Biochemist: What is the target?

Structural biologist: A bacterial protein containing an arrestin-like N-terminal domain. The site combines its N-terminal helix with a loop and strand near the other end of the chain.

Biochemist: The target sequence is: MIGRVKKWLGIEGVKLELVLPETLEGTDRVLQGRVRLQSLNPQVVRRIRIILIERYSRGRGKEKLVDEYELGQVQLDHRLEVLPGEVRELPFELPFELVRSGIDDFGKRNLLFSGLAKAAKAINAVGSEFRVEAEAEVEGVALNPFDKKAIAIKG

The starting minibinder, 85 residues long, is: DDDELRRKARQKARRIVRNLKKAGFKPKSDDSLDDLEDSLSDALYKFRKARRSDDDYDDDDDEDEEYKFLRKFLKKELKKAYKDQ

Co-folded model of the target and the binder:
């Protein structure tokens, strides 16, 4: 393989890993975490974009509908050289806002309807999942290294 | 829908080609660059469409498999372009 093409494709280059808490509280408004960078060859990371995503689904089987919402993002503009044998870590803070509160707010405001709101969610097969995605721009690389990890948001 | 899937595939192909240019890829002409973007966009669209129709589809693995697909596709196309210089 031509060495230039290997570099363009990120082969033996930067690997990016998210380090996240297992859960966030529903009242939290900032996700605090870290990104970890390693590489088998010397490379320079210019920028890391980190996004918190909610995957909202409804329906079952082939009728299942999935929407995704960006709840927040942060961009780290740290130019870092990553050398073989090193682990570089960067902390980040990601402000976010929860988008879907309508059914849950209705249930919280009226105790008699709290059970009804839960039943409506169950009947409609409604669910929310959350994940964090991170992507690094690396000098001389066309396919950006990335990571994604699930996270739970309580309440 | 199908139009949205094509549009998103072209957007990603355009970003990848832009990154190749920044990394030092030198096309023979502006037309060869457009051809690469078109091929990549079409290939990515077809890859994503095929995976979306599978009921056993695992969303968590999509970006890993797409990354592998893109690496393989570009390896082939860039080797051709490099040899022809």
């Amino acid at each position: 393989m031509i060495g230039r093409v290997k570099k363009w494709l990120g082969i033996e280059g930067v690997k990016l890993e998210l380090v996240l808490p297992e859960t966030l509280e529903g009242t939290d408004r900032v996700l605090q975490g870290r990104v970890r960078l390693q590489s088998l060859n010397p490379q320079v990371v210019r920028r890391i974009r980190i996004i918190l995503i909610e995957r909202y689904s409804r329906g079952r089987g082939k009728e299942k509908l999935v929407d995704e919402y960006e709840l927040g993002q942060v961009q780290l503009d740290h130019r870092l050289e990553v050398l073989p044998g090193e682990v570089r870590e960067l902390p980040f803070e990601l402000p976010f806002e929860l988008v879907r509160s309508g059914i849950d707010d209705f249930g919280k405001r009226n105790l008699l309807f709290s059970g009804l709101a839960k039943a409506a969610k169950a009947i409609n097969a409604v669910g929310s999942e959350f994940r964090v995605e991170a992507e690094a721009e690396v000098e001389g690389v066309a396919l950006n290294p990335f990571d994604k990890k699930a996270i739970a948001i309580k309440g | 829908d199908d139009d949205e899937l094509r549009r998103k595939a072209r957007q990603k192909a355009r970003r990848i080609v832009r990154n190749l240019k920044k990394a030092g890829f030198k096309p023979k002409s502006d037309d060869s660059l457009d051809d690469l973007e078109d091929s990549l966009s079409d290939a990515l669209y077809k890859f994503r469409k095929a995976r979306r129709s599978d009921d056993d589809y695992d969303d968590d693995d999509d970006e890993d498999e797409e990354y592998k697909f893109l690496r393989k596709f570009l390896k082939k196309e860039l080797k051709k372009a490099y040899k022809d210089q």

Structural biologist: That binder meets the site mainly through helices 1 and 3. All structures and outcomes here are model predictions, so experiments might disagree.

Biochemist: Each round mutates the best binder so far, the template. How does a variant with leucine in place of Arg71, methionine in place of Leu74 and asparagine in place of Leu78 stack up?

Structural biologist: Far behind in predicted binding. In the template, Arg71 hydrogen-bonds to the backbone of target Leu9, Leu74 rests on target Leu9 and Leu143, and Leu78 covers target Val5 and Trp8. The variant has no reliable placement, and these helix 3 mutations can't be judged separately.

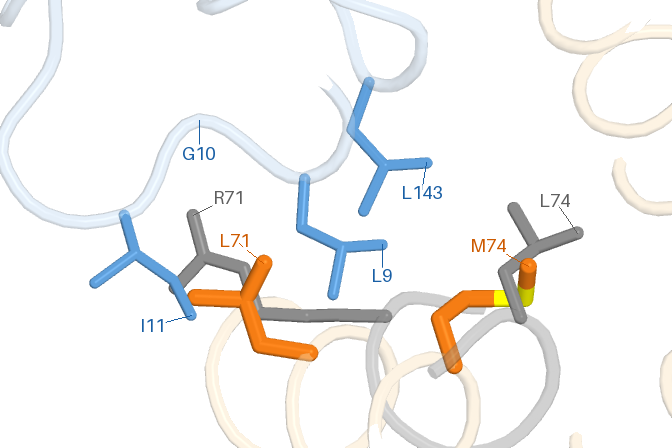
Leucine in place of Arg71 and methionine in place of Leu74, near target Leu9, Ile11 and Leu143, with old side chains gray, new ones orange and target residues blue. Dashes in these pictures mark polar contacts in a single prediction; the description keeps to bonds found in a majority of the models.

Biochemist: Should lysine in place of Asp64 be avoided?

Structural biologist: No, it boosts predicted binding and enters the template. Either side chain only grazes target Phe146 from helix 3, so the contacts don't explain the gain. Perhaps a positive charge relieves repulsion within this very acidic stretch of the binder.

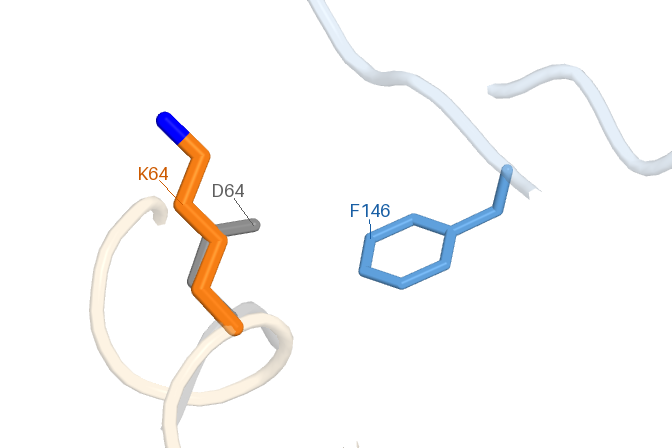
Lysine in place of Asp64, near target Phe146.

Biochemist: Categorise leucine in place of Lys79: affinity-enhancing, reducing or neutral?

Structural biologist: Neutral in the model, so it isn't kept. Lysine brushes target Ile2 from late in helix 3. Leucine also reaches target Val5, as does binder Tyr82, but its own contacts stay light.

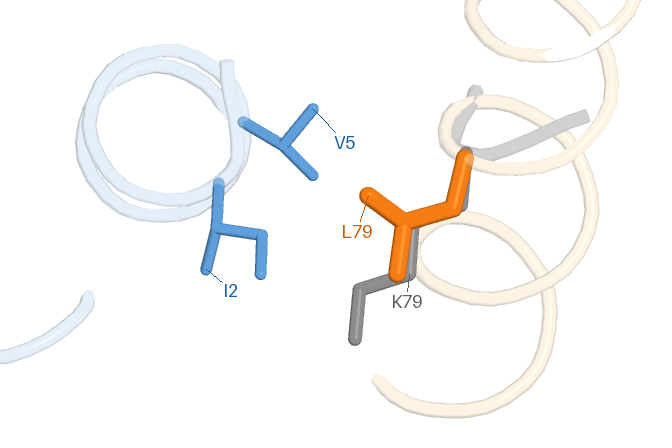
Leucine in place of Lys79, near target Ile2 and Val5.

Biochemist: True or false: histidine in place of Leu20, leucine in place of Ala23 and histidine in place of Arg71 together weaken binding.

Structural biologist: True, and the predicted loss is large. On helix 1, Leu20 normally meets target Trp8 and Ala142, while Ala23 fits against target Gly140. Added polarity, crowding or loss of Arg71's hydrogen bond could each matter, but no dependable complex emerges.

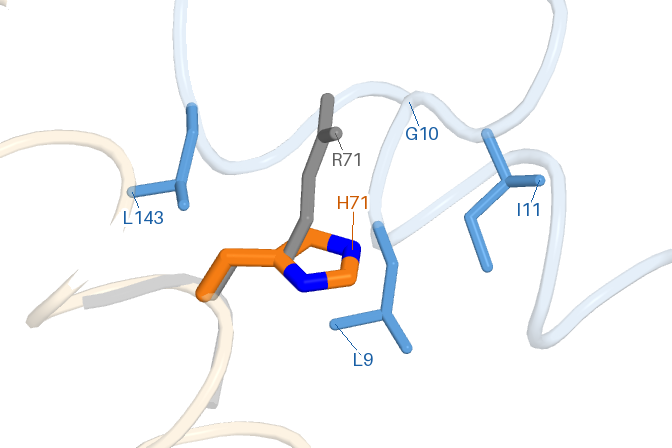
Histidine in place of Arg71, near target Leu9, Ile11 and Leu143.

Biochemist: Briefly, what is the expected effect of serine in place of Arg71?

Structural biologist: It is expected to diminish binding. Serine loses the hydrogen bond to target Leu9's backbone and the packing on target Ile11, merely skimming Leu9 and Leu143. It is probably too short to do arginine's job.

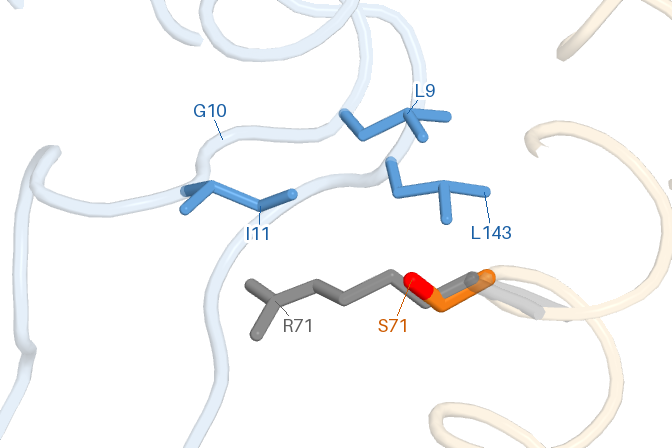
Serine in place of Arg71, near target Leu9, Ile11 and Leu143.

Biochemist: How does phenylalanine in place of Asp59 compare with the template?

Structural biologist: It is predicted to fall far behind. Asp59, on helix 3, forms a salt bridge with target Arg55 and a backbone hydrogen bond with target Lys148, though it lies near target Glu68's like charge. A bulky, uncharged ring can't form that bridge, which may be why the variant finds no convincing position.

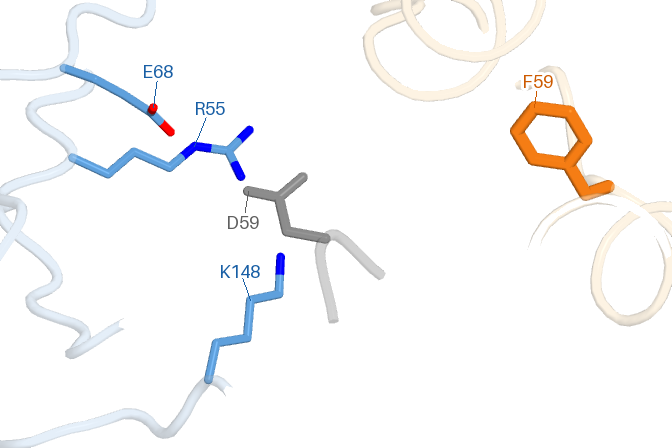
Phenylalanine in place of Asp59, laid onto the earlier design's pose, near target Arg55, Glu68 and Lys148.

Biochemist: Should we avoid combining valine in place of Phe25, lysine in place of Glu63 and methionine in place of Leu78?

Structural biologist: Yes, predicted binding drops sharply, leaving no trustworthy pose. Phe25, in a loop, and Leu78 both lie against target Trp8, and Glu63 on helix 3 pairs with target Lys148. The set disturbs that packing and reverses a charge, and either could be responsible.

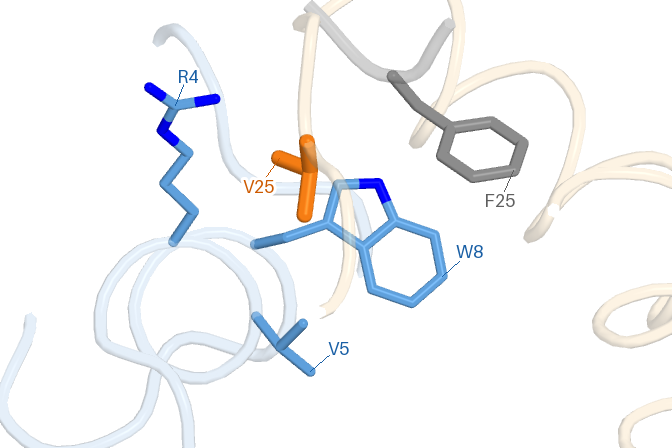
Valine in place of Phe25, near target Arg4, Val5 and Trp8.

Biochemist: Which category fits glutamine in place of Asp60?

Structural biologist: Affinity-neutral, by prediction. Aspartate on helix 3 leans on target Lys148, whereas glutamine only brushes it and target Ala150. The charge seems dispensable, and Asp60 stays.

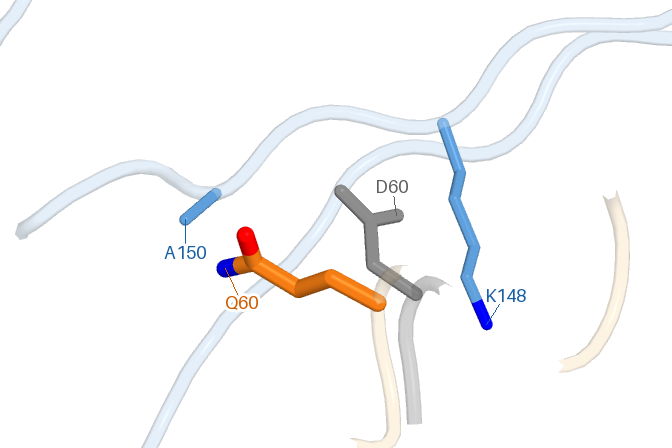
Glutamine in place of Asp60, near target Lys148 and Ala150.

Biochemist: True or false: with valine in place of Leu20, the binder holds less tightly.

Structural biologist: True, much less tightly in the model. Valine keeps target Ala142 but no longer reaches target Trp8. Binder Ala23 gains contact with that ring, but Leu78 loses it, and Arg71 loses its hydrogen bond. Shortening this side chain appears to unsettle the wider interface.

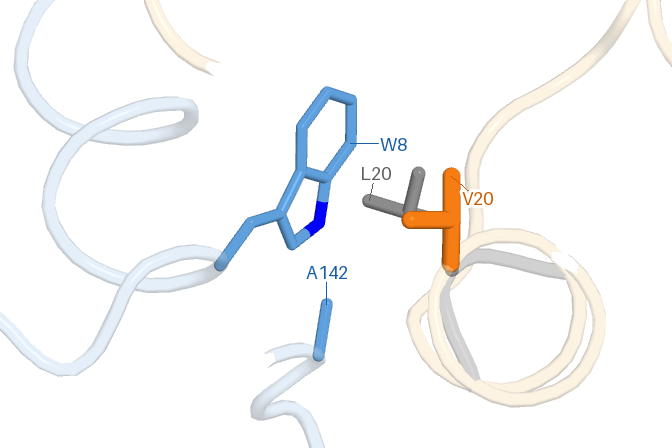
Valine in place of Leu20, near target Trp8 and Ala142.

Biochemist: In short, what should serine in place of Lys79 do?

Structural biologist: It is expected to leave binding about the same, and isn't adopted. A glancing contact with target Ile2 gives way to one with target Val5, suggesting the lysine contributes little.

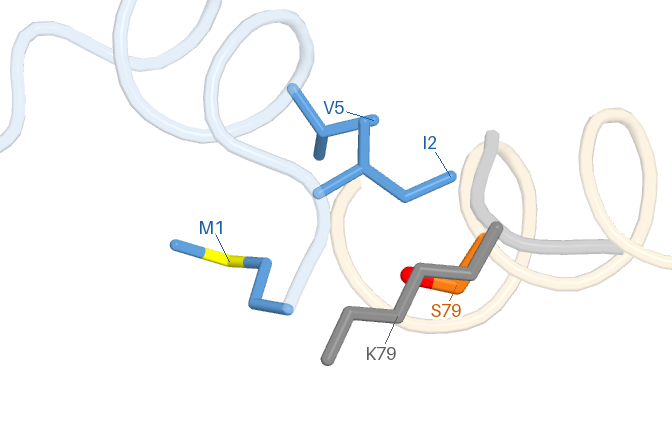
Serine in place of Lys79, near target Met1, Ile2 and Val5.

Biochemist: Where does alanine in place of Leu78 stand against the template?

Structural biologist: Behind it in computed binding. Alanine still meets target Val5 but falls short of target Trp8, and binder Asp60 slips off target Lys148. Leucine's length probably matters for covering the tryptophan.

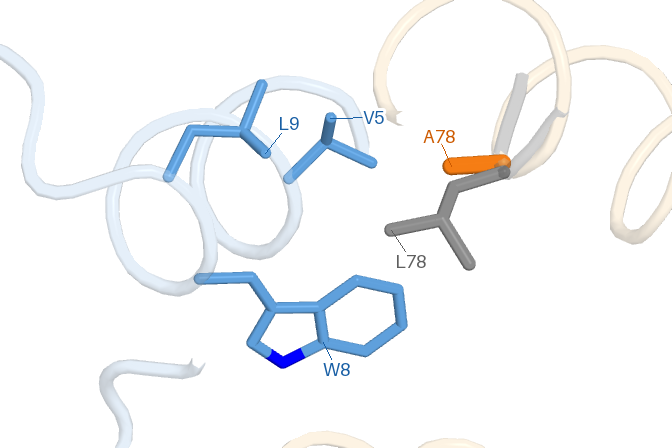
Alanine in place of Leu78, near target Val5, Trp8 and Leu9.

Biochemist: Is threonine in place of Ile16, with serine in place of Ala23 and methionine in place of Leu78, a combination to avoid?

Structural biologist: Yes, modelled binding falls steeply. Ser23 adds hydrogen bonds to the backbone of target Gly140 and Val141. However, Thr16 on helix 1 has only a faint hold on target Leu143, where isoleucine packs properly, and Met78 keeps target Trp8 but loses Val5. Lost nonpolar packing may outweigh the new bonds.

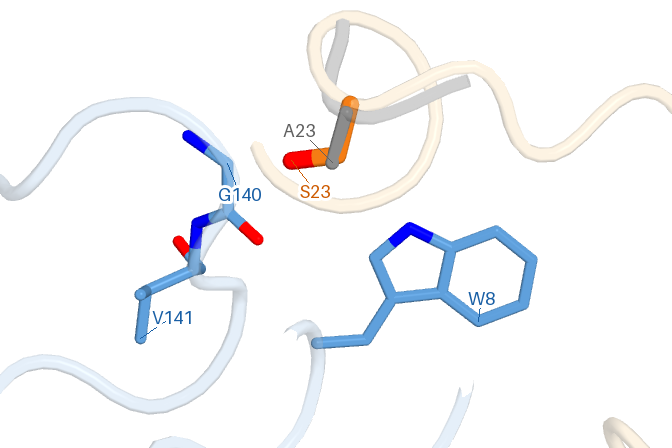
Serine in place of Ala23, near target Trp8, Gly140 and Val141.

Biochemist: How would you classify phenylalanine in place of Glu63?

Structural biologist: As neutral for predicted affinity, so Glu63 remains. The salt bridge to target Lys148 goes, but so does an unfavorable approach to target Glu133. The ring lies along target Phe146, Asp147 and Lys148, while binder Leu74 loses target Leu143. These changes may cancel.

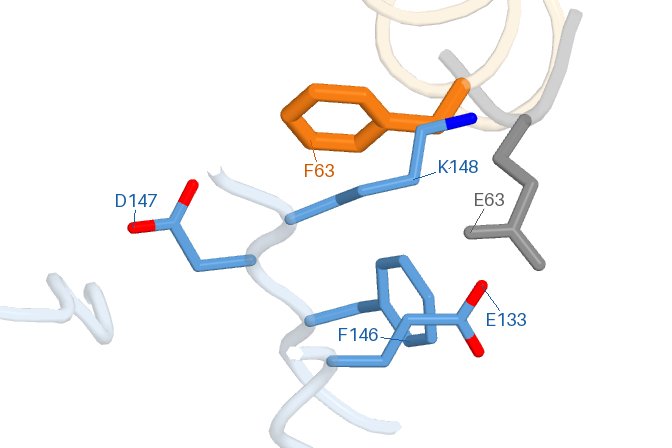
Phenylalanine in place of Glu63, near target Glu133, Phe146, Asp147 and Lys148.

Biochemist: True or false: asparagine in place of Leu70 loosens binding.

Structural biologist: True, it is predicted to bind far less tightly, with no well-defined pose. Leu70 sits against target Leu143 from helix 3. Asparagine is shorter and less favorable in helices, so it may compromise both that contact and the helix.

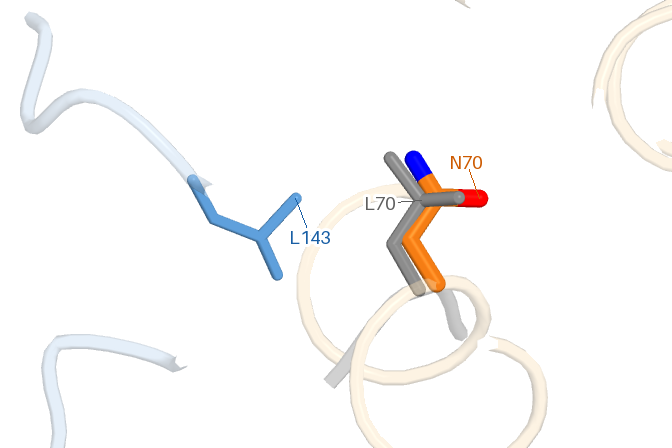
Asparagine in place of Leu70, near target Leu143.

Biochemist: What is expected from methionine in place of Leu20, methionine in place of Phe25 and phenylalanine in place of Leu74?

Structural biologist: Greatly diminished predicted binding, and no credible complex. The original residues fit around target Trp8, Leu9, Ala142 and Leu143. Every replacement is hydrophobic, so shape probably matters too, though no single mutation can be blamed.

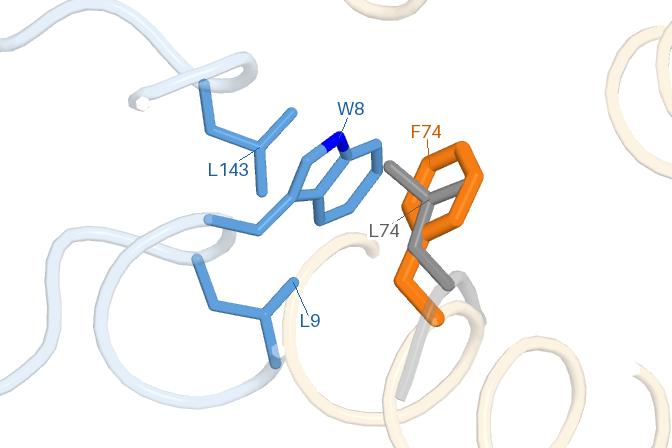
Phenylalanine in place of Leu74, near target Trp8, Leu9 and Leu143.

Biochemist: How does the binder fare with alanine in place of Leu20, alanine in place of Gly24 and tyrosine in place of Leu74?

Structural biologist: Far behind the template in the prediction, without a reliable placement. Gly24, in the loop, only grazes target Trp8. Alanine at 20 probably can't reach that ring, and tyrosine may crowd target Leu9 and Leu143, but the effects aren't separated.

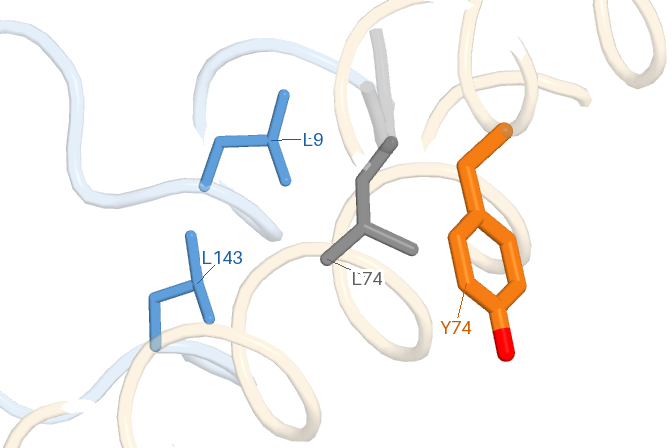
Tyrosine in place of Leu74, laid onto the earlier design's pose, near target Leu9 and Leu143.

Biochemist: Should we steer clear of phenylalanine in place of Leu20, glutamate in place of Leu70 and isoleucine in place of Lys75?

Structural biologist: Not necessarily; the set is predicted to be neutral, and the template stands. Phe20 keeps target Trp8 and Ala142 and adds Leu9, although binder Leu78 loses Trp8. Glu70 just skims target Leu143, and Ile75 on helix 3 meets target Leu9 as lysine does. So position 70 can be polar in this company, perhaps because the larger ring at 20 compensates.

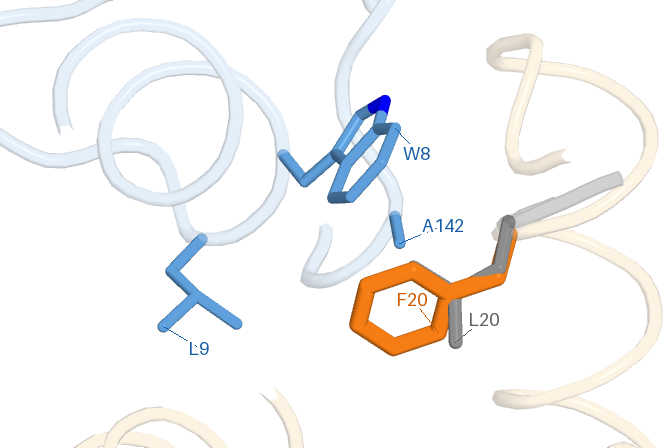
Phenylalanine in place of Leu20, near target Trp8, Leu9 and Ala142.

Biochemist: Categorise glutamine in place of Arg71, leucine in place of Lys75 and leucine in place of Lys79, taken together.

Structural biologist: Strongly affinity-enhancing in the model, and all three join the template. Gln71 preserves the hydrogen bond to target Leu9's backbone and the packing on target Ile11. Leu75 meets target Val5 instead of Leu9, Leu79 settles onto target Ile2 and Val5, and binder Ala23 gains packing on target Trp8. Leucines plausibly suit that greasy helix better than lysines. Still, Leu79 alone is predicted to be neutral, and no mutation can take sole credit.

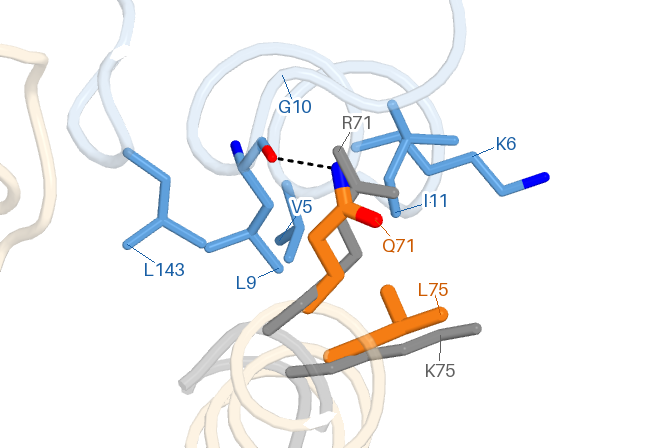
Glutamine in place of Arg71 and leucine in place of Lys75, near target Val5, Leu9, Ile11 and Leu143.

Biochemist: True or false: tyrosine in place of Asp60 weakens binding.

Structural biologist: False; predicted binding is roughly equal, so it isn't kept. In this template, aspartate sits near the like-charged target Asp147. Tyrosine removes that pairing and rests on target Lys148, while binder Tyr67 gains target Asn144, yet no net benefit appears.

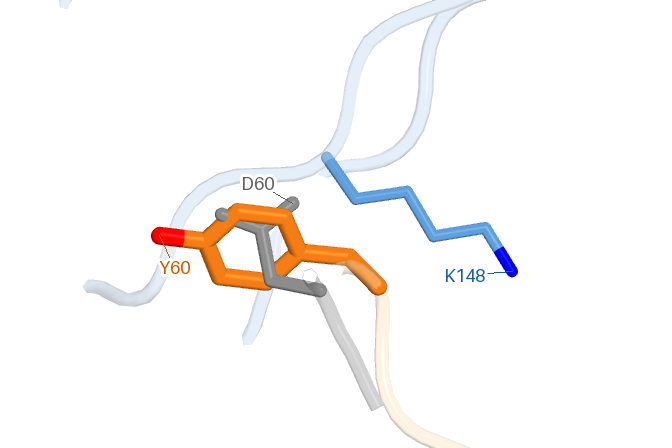
Tyrosine in place of Asp60, near target Lys148.

Biochemist: Which design is best overall?

Structural biologist: The one carrying Lys64, Gln71, Leu75 and Leu79. It is predicted to bind far better than the start, with a confidently modelled interface.

Its sequence is: DDDELRRKARQKARRIVRNLKKAGFKPKSDDSLDDLEDSLSDALYKFRKARRSDDDYDDDDDEKEEYKFLQKFLLKELLKAYKDQ

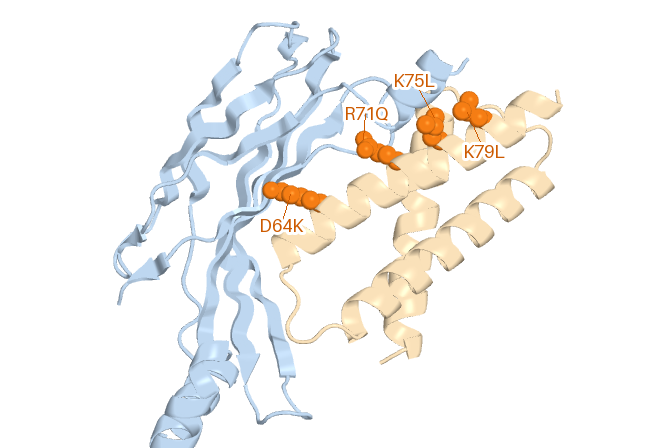
The final complex, with the target pale blue, the binder pale orange and side chains that differ from the start as orange spheres.

Biochemist: So what does this target want from a binder?

Structural biologist: The predictions favor close hydrophobic packing around the target's Val5, Trp8, Leu9 and Leu143. In the binder, that means side chains long enough to reach the tryptophan at 20 and 78, with leucine serving at both. Ile16, Ala23, Phe25, Tyr67 and Leu74 complete the surface, though their individual contributions aren't isolated.

Position 71 seems to need a hydrogen-bond donor that reaches target Leu9's backbone, and glutamine there does best alongside leucines at 75 and 79. The predictions also favor keeping Asp59 and having lysine at 64, while 60 and 63 tolerate the uncharged replacements tried singly. They argue against shrinking 20, 71 or 78, against phenylalanine at 59 or asparagine at 70, and against trading nonpolar packing for extra hydrogen bonds.